Client: The target is a type II toxin-antitoxin system RelE/ParE family toxin from an unclassified Caulobacter: MSFTVSVSARAQTDVRRLDVQLSAHSPRAAARLGLLLENALDSLVEAPMRGRLVGRTAREINIPFGRSGYIIRYRVSGRRVIVTRIWHGLEDREP

The starting antibody Fv, with heavy (HC) and light (LC) chains each numbered sequentially, is: VH: EVQLLESGGGLVQPGGSLRLSCAASGFTIKYYHMAWVRQAPGKGLEWVSLLLRLFDLGYYADSVKGRFTISRDNSKNTLFLQMNRLRVEDTAVYFCVRANPSDAFVFELWGRGTLVTVSS VL: DIQMTQSPSTLSASVGDRVTMTCRASQTVDDDLAWYQQKPGKAPKLLIYQASTLESGIPSRFSGSGSGTEFTLTISSLQPDDVATYYCQQSDNLVTFGLGTKVEIK

The predicted pose of the binder on its target:
């Protein structure tokens, strides 16, 4: 049985915010980031435990982009990978 | 059979609005990036919009940004293009397109198109 | 935006001929280039992606080559079914199509 991936409402809000910020400077970069992040989620379907454990069940992967990167926080529940948060690597990680 | 069927095209005056629909059959659109590409009569192809499969992010050509909105209803297996403040330059056949899941700009399946004519 | 220049605009050849058409980008697009075939009154059909990868179901007489700014689509032996307009597409910076090369049988 393969894993499935879903994106929480909170992570959708996170990604929209990041996309708006980047699109103001480069729509090309924003589109490339969106696709890079989705490809990273596909890799979690194949290897759901590859992310670093950062809490009881929370895991993170770092996605390089330019001179910095983005962080995808997710959890695995049964056969589901649930993306919970996405941040730019250097931003404050406010709840 | 796997196919895309566009509808909602027609004649509209400049400044008007239209909503295009694209019904997908033989596959589930929520697993694919989806796009719109248009072709003015006797002219080449122009990319219009892309909707990502997981993050539901929309991207637009500069010529339509702020006027067009791509969306989908996964429960109806249908993609939409809301076109506002239409201009004569928007006259074209509009193709609904399914993109490859691994490369959102590889346009692997095309509908037959629907004609939008913007004329006074 | 990245401009895509296709040449020639029209190409006439005989059945069985080797046909070559080119696509030039105004700046590098790496290998983010695809080729489409469109027959009159029909939707485009994907032939090649990533500059040289043949789409499933496309005859092996079609091939693509190039990288960066210069790309070539080749039909090794032109068939009557290949009469169409061929478009290149870059996807390094959103999407831009070339204006097309129309291929005819003489």
């Amino acid at each position: 049985m393969s894993f499935t991936v879903s994106v929480s409402a909170r992570a959708q809000t996170d990604v929209r915010r990041l996309d708006v910020q980047l699109s103001a400077h480069s729509p090309r970069a924003a589109a490339r980031l969106g696709l890079l992040l989705e490809n990273a989620l596909d890799s979690l379907v194949e290897a759901p435990m590859r992310g670093r454990l950062v809490g009881r069940t929370a895991r993170e992967i770092n996605i390089p982009f330019g001179r910095s990167g983005y962080i995808i926080r997710y959890r695995v529940s049964g056969r589901r990978v649930i993306v919970t948060r996405i941040w730019h690597g250097l931003e404050d990680r406010e709840p | 059979e796997v196919q895309l069927l566009e509808s909602g095209g027609g004649l509209v005056q400049p400044g008007g609005s239209l909503r295009l629909s694209c019904a997908a059959s033989g596959f589930t659109i929520k697993y694919y990036h989806m796009a719109w590409v248009r072709q003015a009569p006797g002219k080449g192809l122009e990319w219009v919009s892309l909707l990502l499969r997981l993050f539901d992010l929309g991207y637009y050509a500069d010529s339509v940004k702020g006027r067009f909105t791509i969306s989908r209803d996964n429960s109806k297996n249908t993609l939409f293009l809301q076109m506002n403040r239409l201009r004569v330059e928007d006259t074209a056949v509009y193709f609904c397109v399914r993109a490859n899941p691994s490369d959102a700009f590889v346009f692997e399946l095309w509908g037959r198109g629907t004609l939008v004519t913007v004329s006074s | 935006d990245i401009q895509m220049t296709q040449s020639p605009s029209t190409l006439s050849a005989s059945v069985g001929d080797r046909v070559t058409m080119t696509c030039r980008a105004s700046q590098t697009v790496d290998d983010d280039l695809a080729w489409y075939q469109q027959k009159p009154g029909k939707a485009p059909k994907l032939l090649i992606y990533q500059a040289s990868t043949l789409e499933s179901g496309i005859p092996s007489r079609f091939s693509g080559s190039g990288s960066g700014t210069e790309f070539t689509l080749t039909i090794s032996s032109l068939q009557p079914d290949d009469v169409a307009t061929y478009y290149c597409q870059q996807s390094d910076n959103l999407v831009t199509f070339g204006l097309g090369t129309k291929v005819e049988i003489k």

Consultant: All structures and outcomes here are model predictions, untested by experiment.

Client: The first candidate pairs HC F55Q with LC D92N. In CDR-H2, HC F55 nestles among target V7, V15, L37, E38, L41 and I86; in CDR-L3, LC D92 makes a backbone hydrogen bond with target R32. Does it retain less affinity than the starting baseline?

Consultant: Yes, far less is predicted. No reliable binding mode emerges, perhaps because polar glutamine suits that largely hydrophobic patch poorly.

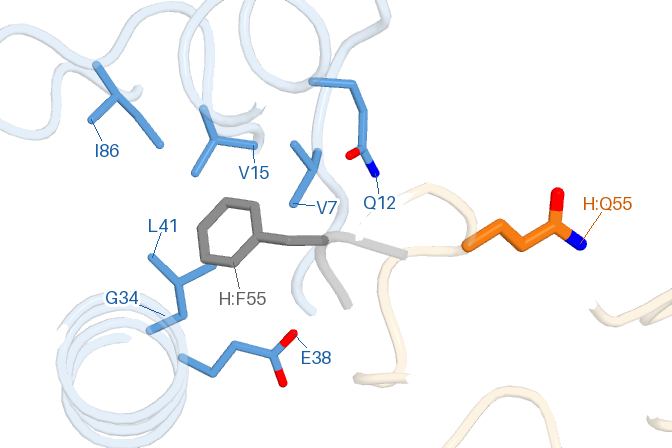
HC F55Q, overlaid on the starting pose near target V15, E38 and L41, with the old side chain gray, the new orange and target residues blue. The close-ups each come from a single predicted structure, whose polar contacts are dashed; only those that persist from model to model count as bonds in the text.

Client: HC L52, in CDR-H2, rests against the target helix at G34, L35 and E38. True or false: HC L52K with LC D92Y strengthens binding.

Consultant: False; predicted binding gets much weaker. The antibody finds no convincing placement. Burying lysine's charge could be costly, though the tyrosine may contribute.

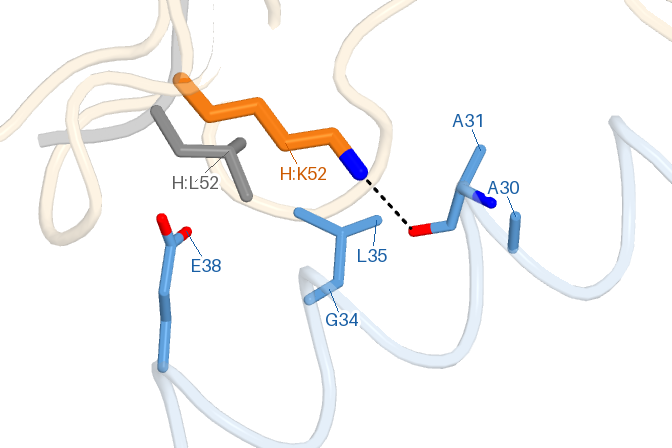
HC L52K beside target G34, L35 and E38.

Client: Next come HC L52I, HC Y59A and LC D92Y. HC Y59 hydrogen-bonds to target D19 and A30's backbone, and touches A31. Is this predicted to bind more strongly?

Consultant: No, it appears far weaker. Without a dependable structure, the three substitutions' effects cannot be separated.

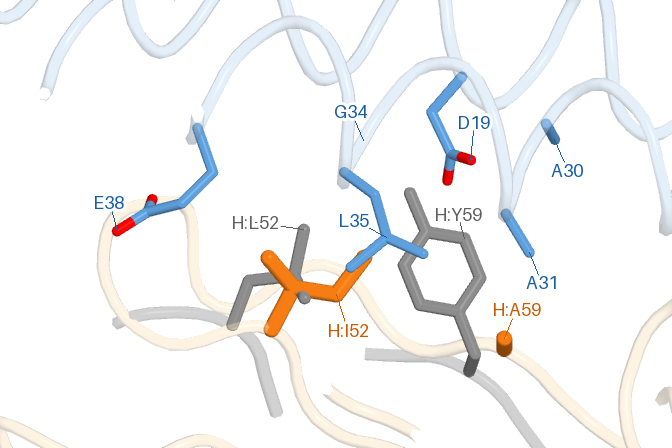
HC L52I and Y59A near target D19, A30, G34 and E38.

Client: HC F55L alters the residue in the hydrophobic patch, while HC S102L replaces a CDR-H3 serine grazing target N39. Is this a stronger binder?

Consultant: Yes, predicted stronger, and it becomes the baseline. HC L55 keeps target V15, L37, E38 and L41 but gives up V7 and I86; HC L102 merely brushes D42. HC R53 gains a backbone hydrogen bond with target E38, while HC Y59 loses its bond to D19. Leucine may seat the loop better, but neither substitution is isolated.

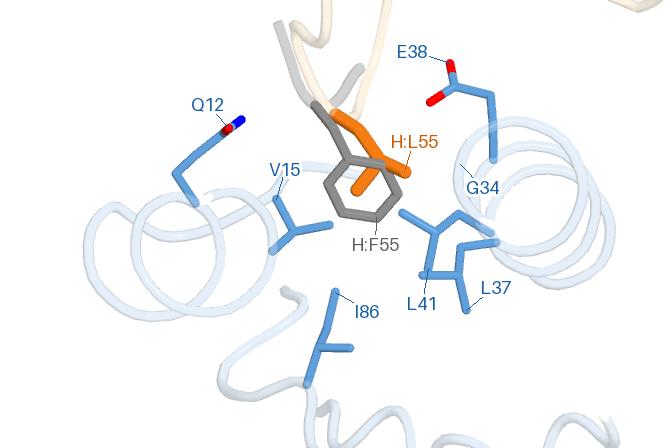
HC F55L among target V15, L37, E38 and L41.

Client: HC R53 has that backbone bond and a salt bridge to target D42; HC Y59 now just leans on target A31. How does HC R53K with Y59T change affinity?

Consultant: It probably raises it, so both substitutions join the baseline. Lysine and threonine preserve those contacts; HC L54 gains target D42 and HC L57 loses V15. The contacts don't clearly explain the improvement.

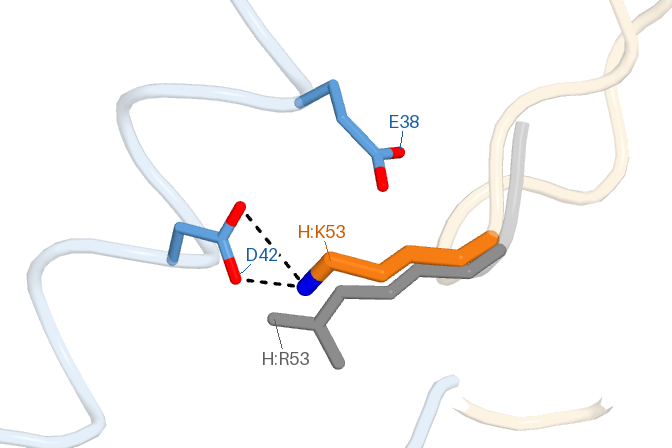
HC R53K with target E38 and D42.

Client: HC L52 currently touches target G34 and E38, and HC L55 occupies the patch. Is HC L52M with L55F a gain or a loss?

Consultant: Seemingly a large loss. Methionine adds target L35 and phenylalanine recovers V7 and I86, while HC L54 loses D42. Extra contact need not mean better fit; the larger pair may strain the loop.

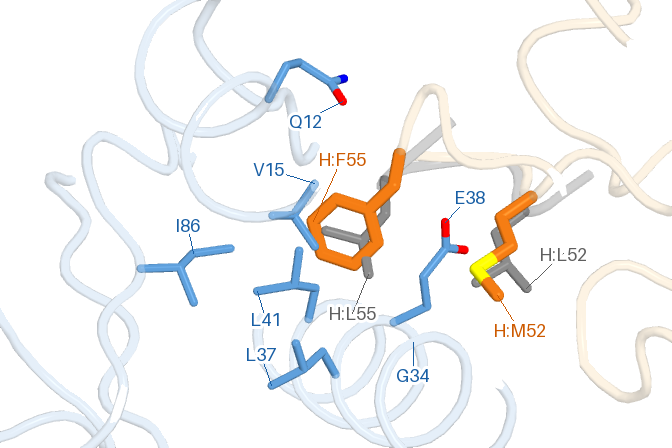
HC L55F and L52M near target V15, G34, E38 and I86.

Client: HC H33, in CDR-H1, lies against target E38, as does HC L52. Does HC H33K with L52I retain less affinity than the baseline?

Consultant: Yes, much less is expected. Isoleucine keeps target G34 and E38, but lysine leaves E38 and only skims N39. Lost histidine packing or isoleucine's different branching could be responsible.

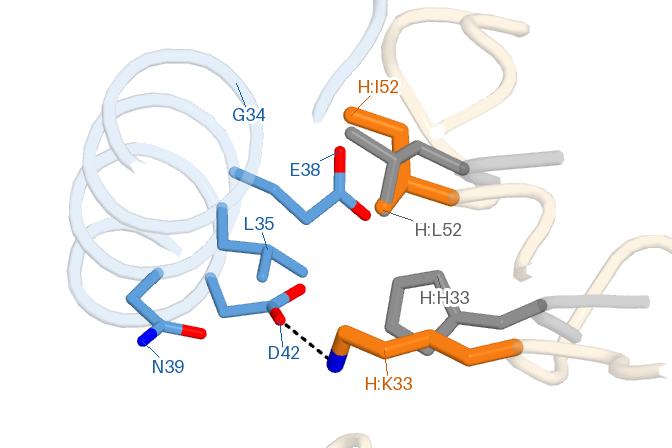
HC L52I and H33K near target G34, E38 and N39.

Client: HC L57, in CDR-H2, contacts target D19; LC L94, in CDR-L3, brushes target R28 and A31. True or false: HC L57Y with LC L94S strengthens binding.

Consultant: False; modelled binding gets weaker. Tyrosine adds target V15 and G34 and hydrogen-bonds to D19 and A30's backbone. However, serine makes no lasting contact, HC T59 leaves target A31, and LC D1 loses its salt bridge to target R28. Those losses may outweigh the additions.

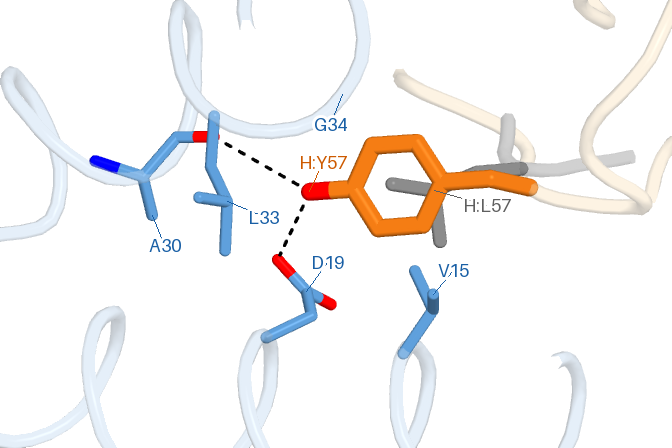
HC L57Y near target V15, D19, A30 and G34.

Client: Consider HC K53Y with LC N93K and L94E. HC K53 pairs with target D42, while both LC residues lightly touch target R28. Is stronger binding predicted?

Consultant: No, it appears much weaker. LC E94 gains a salt bridge to target R28, but HC Y53 reduces the D42 bridge to a hydrogen bond, and LC K93 sits by target R32. Losing a charge pair and bringing like charges together may both hurt.

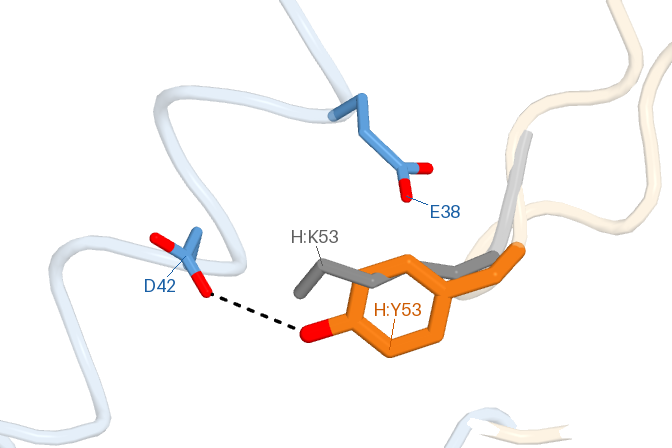
HC K53Y with target E38 and D42.

Client: HC H33Y and L55G replace the histidine on target E38 and the leucine in the patch. Is this a stronger binder?

Consultant: No, it is predicted to be far weaker. No trustworthy complex forms. Glycine would leave the patch unfilled and loosen the loop, though tyrosine's part is unknown.

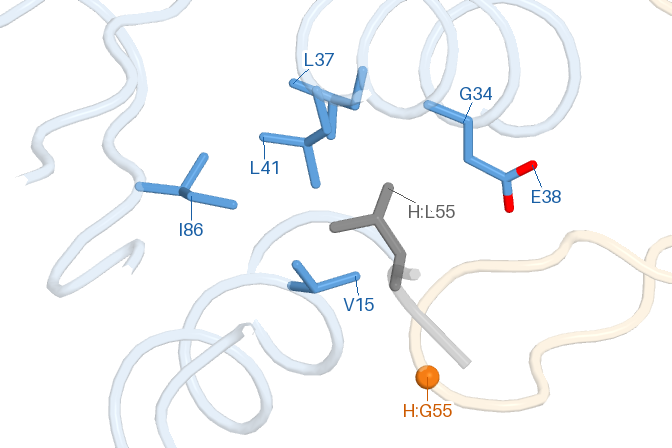
HC L55G near target V15, L37, E38 and L41.

Client: How does affinity change with HC L52G, at target G34 and E38, plus LC L94W, at the fringe of target R28 and A31?

Consultant: It probably falls sharply. Tryptophan spreads over target R28, A31, R32 and L35, but glycine scarcely reaches E38, and HC K53 and L54 lose contacts with that residue too. This suggests HC L52 supports its neighbours.

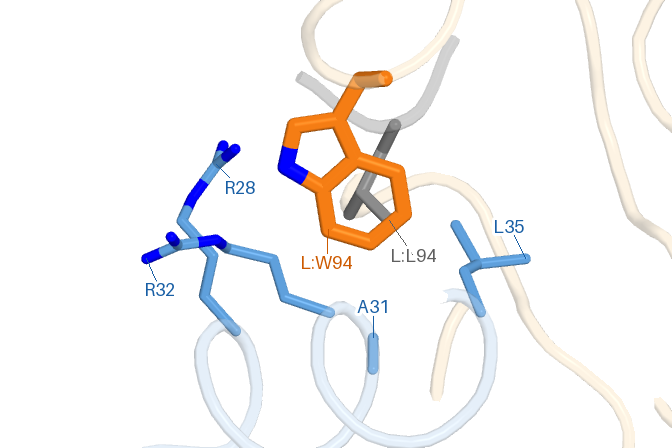
LC L94W against target R28, A31, R32 and L35.

Client: HC L54 touches target V5, E38, L41 and D42, with a backbone bond to E38. Is HC L54V with L52I a gain or a loss?

Consultant: A heavy predicted loss. The pose becomes uncertain. Both replacements branch close to the backbone, which might distort CDR-H2, and valine also has less reach.

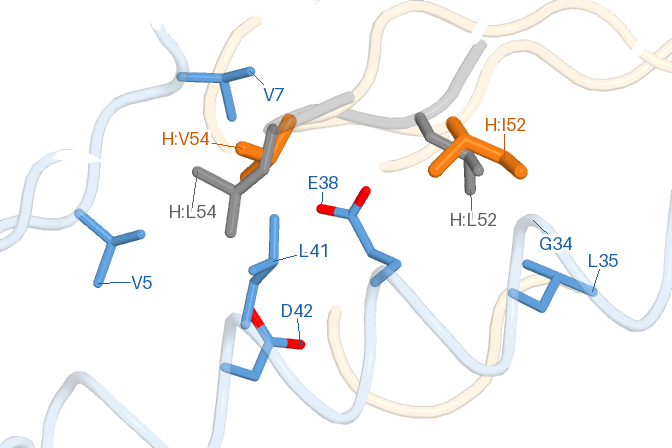
HC L54V and L52I near target V5, G34, E38 and L41.

Client: HC D56 holds target R16 through a salt bridge and a backbone bond; LC D92 bonds to target R32. Does HC D56L with LC D92A retain less affinity?

Consultant: No, predicted affinity is about the same, and the baseline stays. Leucine settles against target Q12, alanine makes no persistent contact, and HC L57 regains target V15. The polar links seem dispensable, or the new packing offsets their loss.

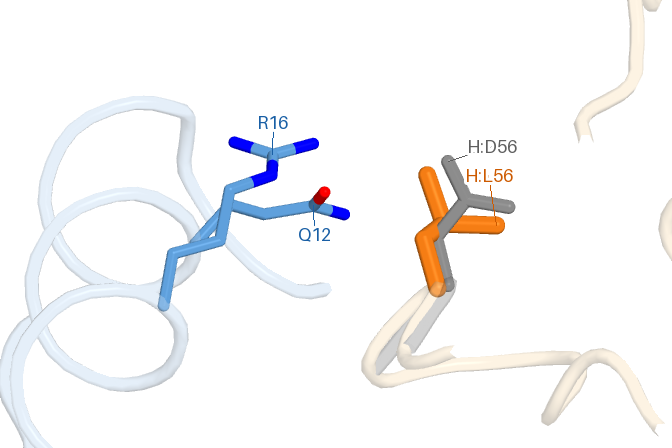
HC D56L near target Q12 and R16.

Client: HC L55R and L57H replace the leucines in the patch and on target D19. True or false: they strengthen binding.

Consultant: False; computed binding weakens greatly. No credible arrangement emerges, plausibly because arginine brings charge into hydrophobic surroundings.

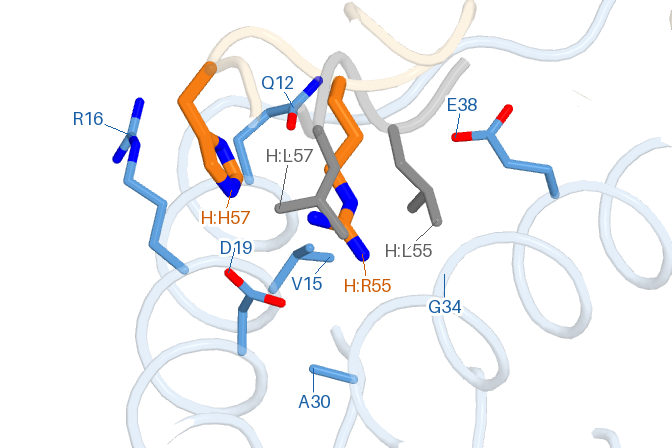
HC L55R and L57H near target V15, D19 and E38.

Client: Take HC L57Y, at target D19, with LC D92L and N93V, at target R32 and R28 respectively. Is this predicted to bind more strongly?

Consultant: No, it appears far weaker. Tyrosine again hydrogen-bonds to target D19 and A30, but LC L92 loses R32 and LC V93 only grazes R28. Hydrophobic residues may suit these arginines poorly, although tyrosine features in both losing combinations.

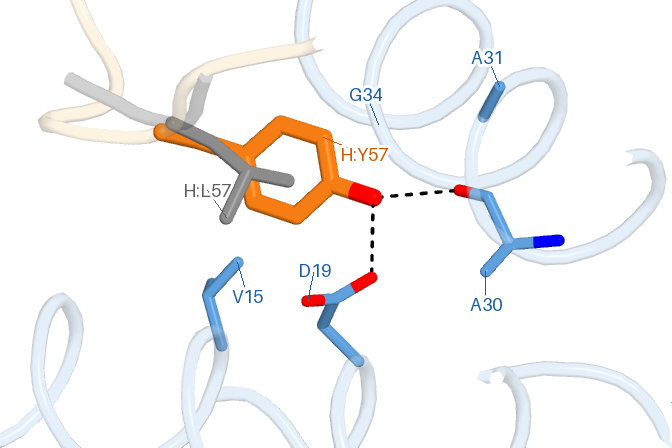
HC L57Y near target V15, D19, A30 and G34.

Client: Now HC A99G with LC N93D and V95T. LC N93 brushes target R28; HC A99, in CDR-H3, and LC V95 have no stable target contact. Is this a stronger binder?

Consultant: Yes, predicted stronger, and it becomes the baseline. LC D93 forms salt bridges with target R28 and R32, while the other two stay clear. Framework HC K65 gains bonds to target D19 and S23, and HC L52 regains L35. Charge matching is a likely reason, though indirect effects of the other substitutions remain possible.

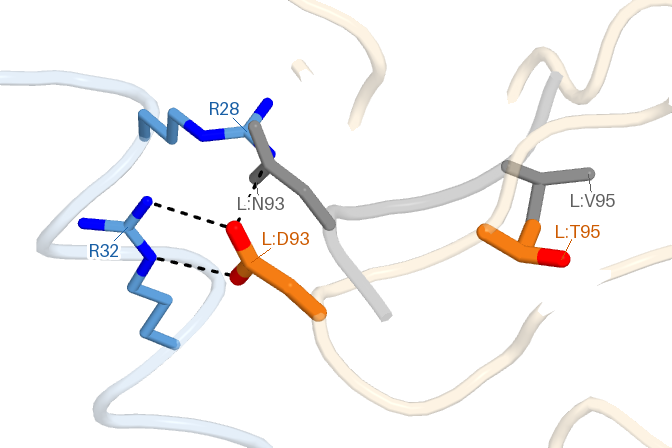
LC N93D and V95T near target R28 and R32.

Client: Which design is best overall?

Consultant: That one, predicted to bind far better than the start. It carries HC R53K, F55L, Y59T, A99G and S102L, plus LC N93D and V95T: VH: EVQLLESGGGLVQPGGSLRLSCAASGFTIKYYHMAWVRQAPGKGLEWVSLLLKLLDLGTYADSVKGRFTISRDNSKNTLFLQMNRLRVEDTAVYFCVRGNPLDAFVFELWGRGTLVTVSS VL: DIQMTQSPSTLSASVGDRVTMTCRASQTVDDDLAWYQQKPGKAPKLLIYQASTLESGIPSRFSGSGSGTEFTLTISSLQPDDVATYYCQQSDDLTTFGLGTKVEIK

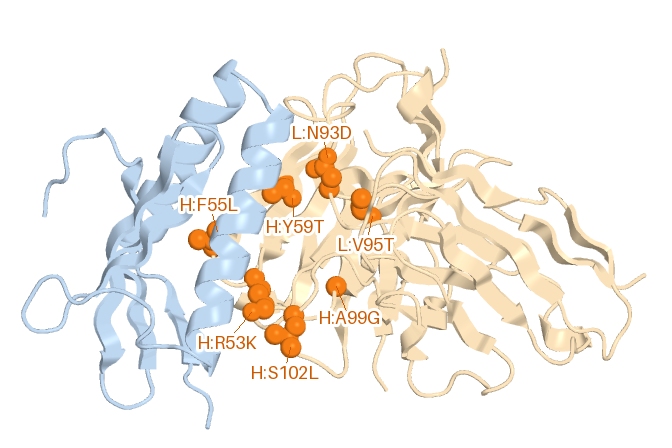
The final complex, with the target pale blue, the binder pale orange and side chains differing from the start as orange spheres.

Client: What does this target want from a binder?

Consultant: The predictions favor a leucine-rich CDR-H2 gripping the target helix around E38: HC L52 on target G34 and L35, HC L54 on L41, and HC L55 in the patch at V15, L37 and L41. Backbone hydrogen bonds to target E38 secure the loop, with HC H33 and F105 packing alongside.

Around that core, they favor complementary charges: lysine at HC 53 for target D42, lysine at HC 65 for D19, and aspartate at LC 93 for R28 and R32. HC 56 and LC 92 look more tolerant.

They disfavor replacing HC L52, putting polar, charged or tiny residues at HC 55, placing positive charge beside the target's arginines, and adding aromatic bulk merely to gain contacts. Since substitutions always came in groups, these preferences are inferences.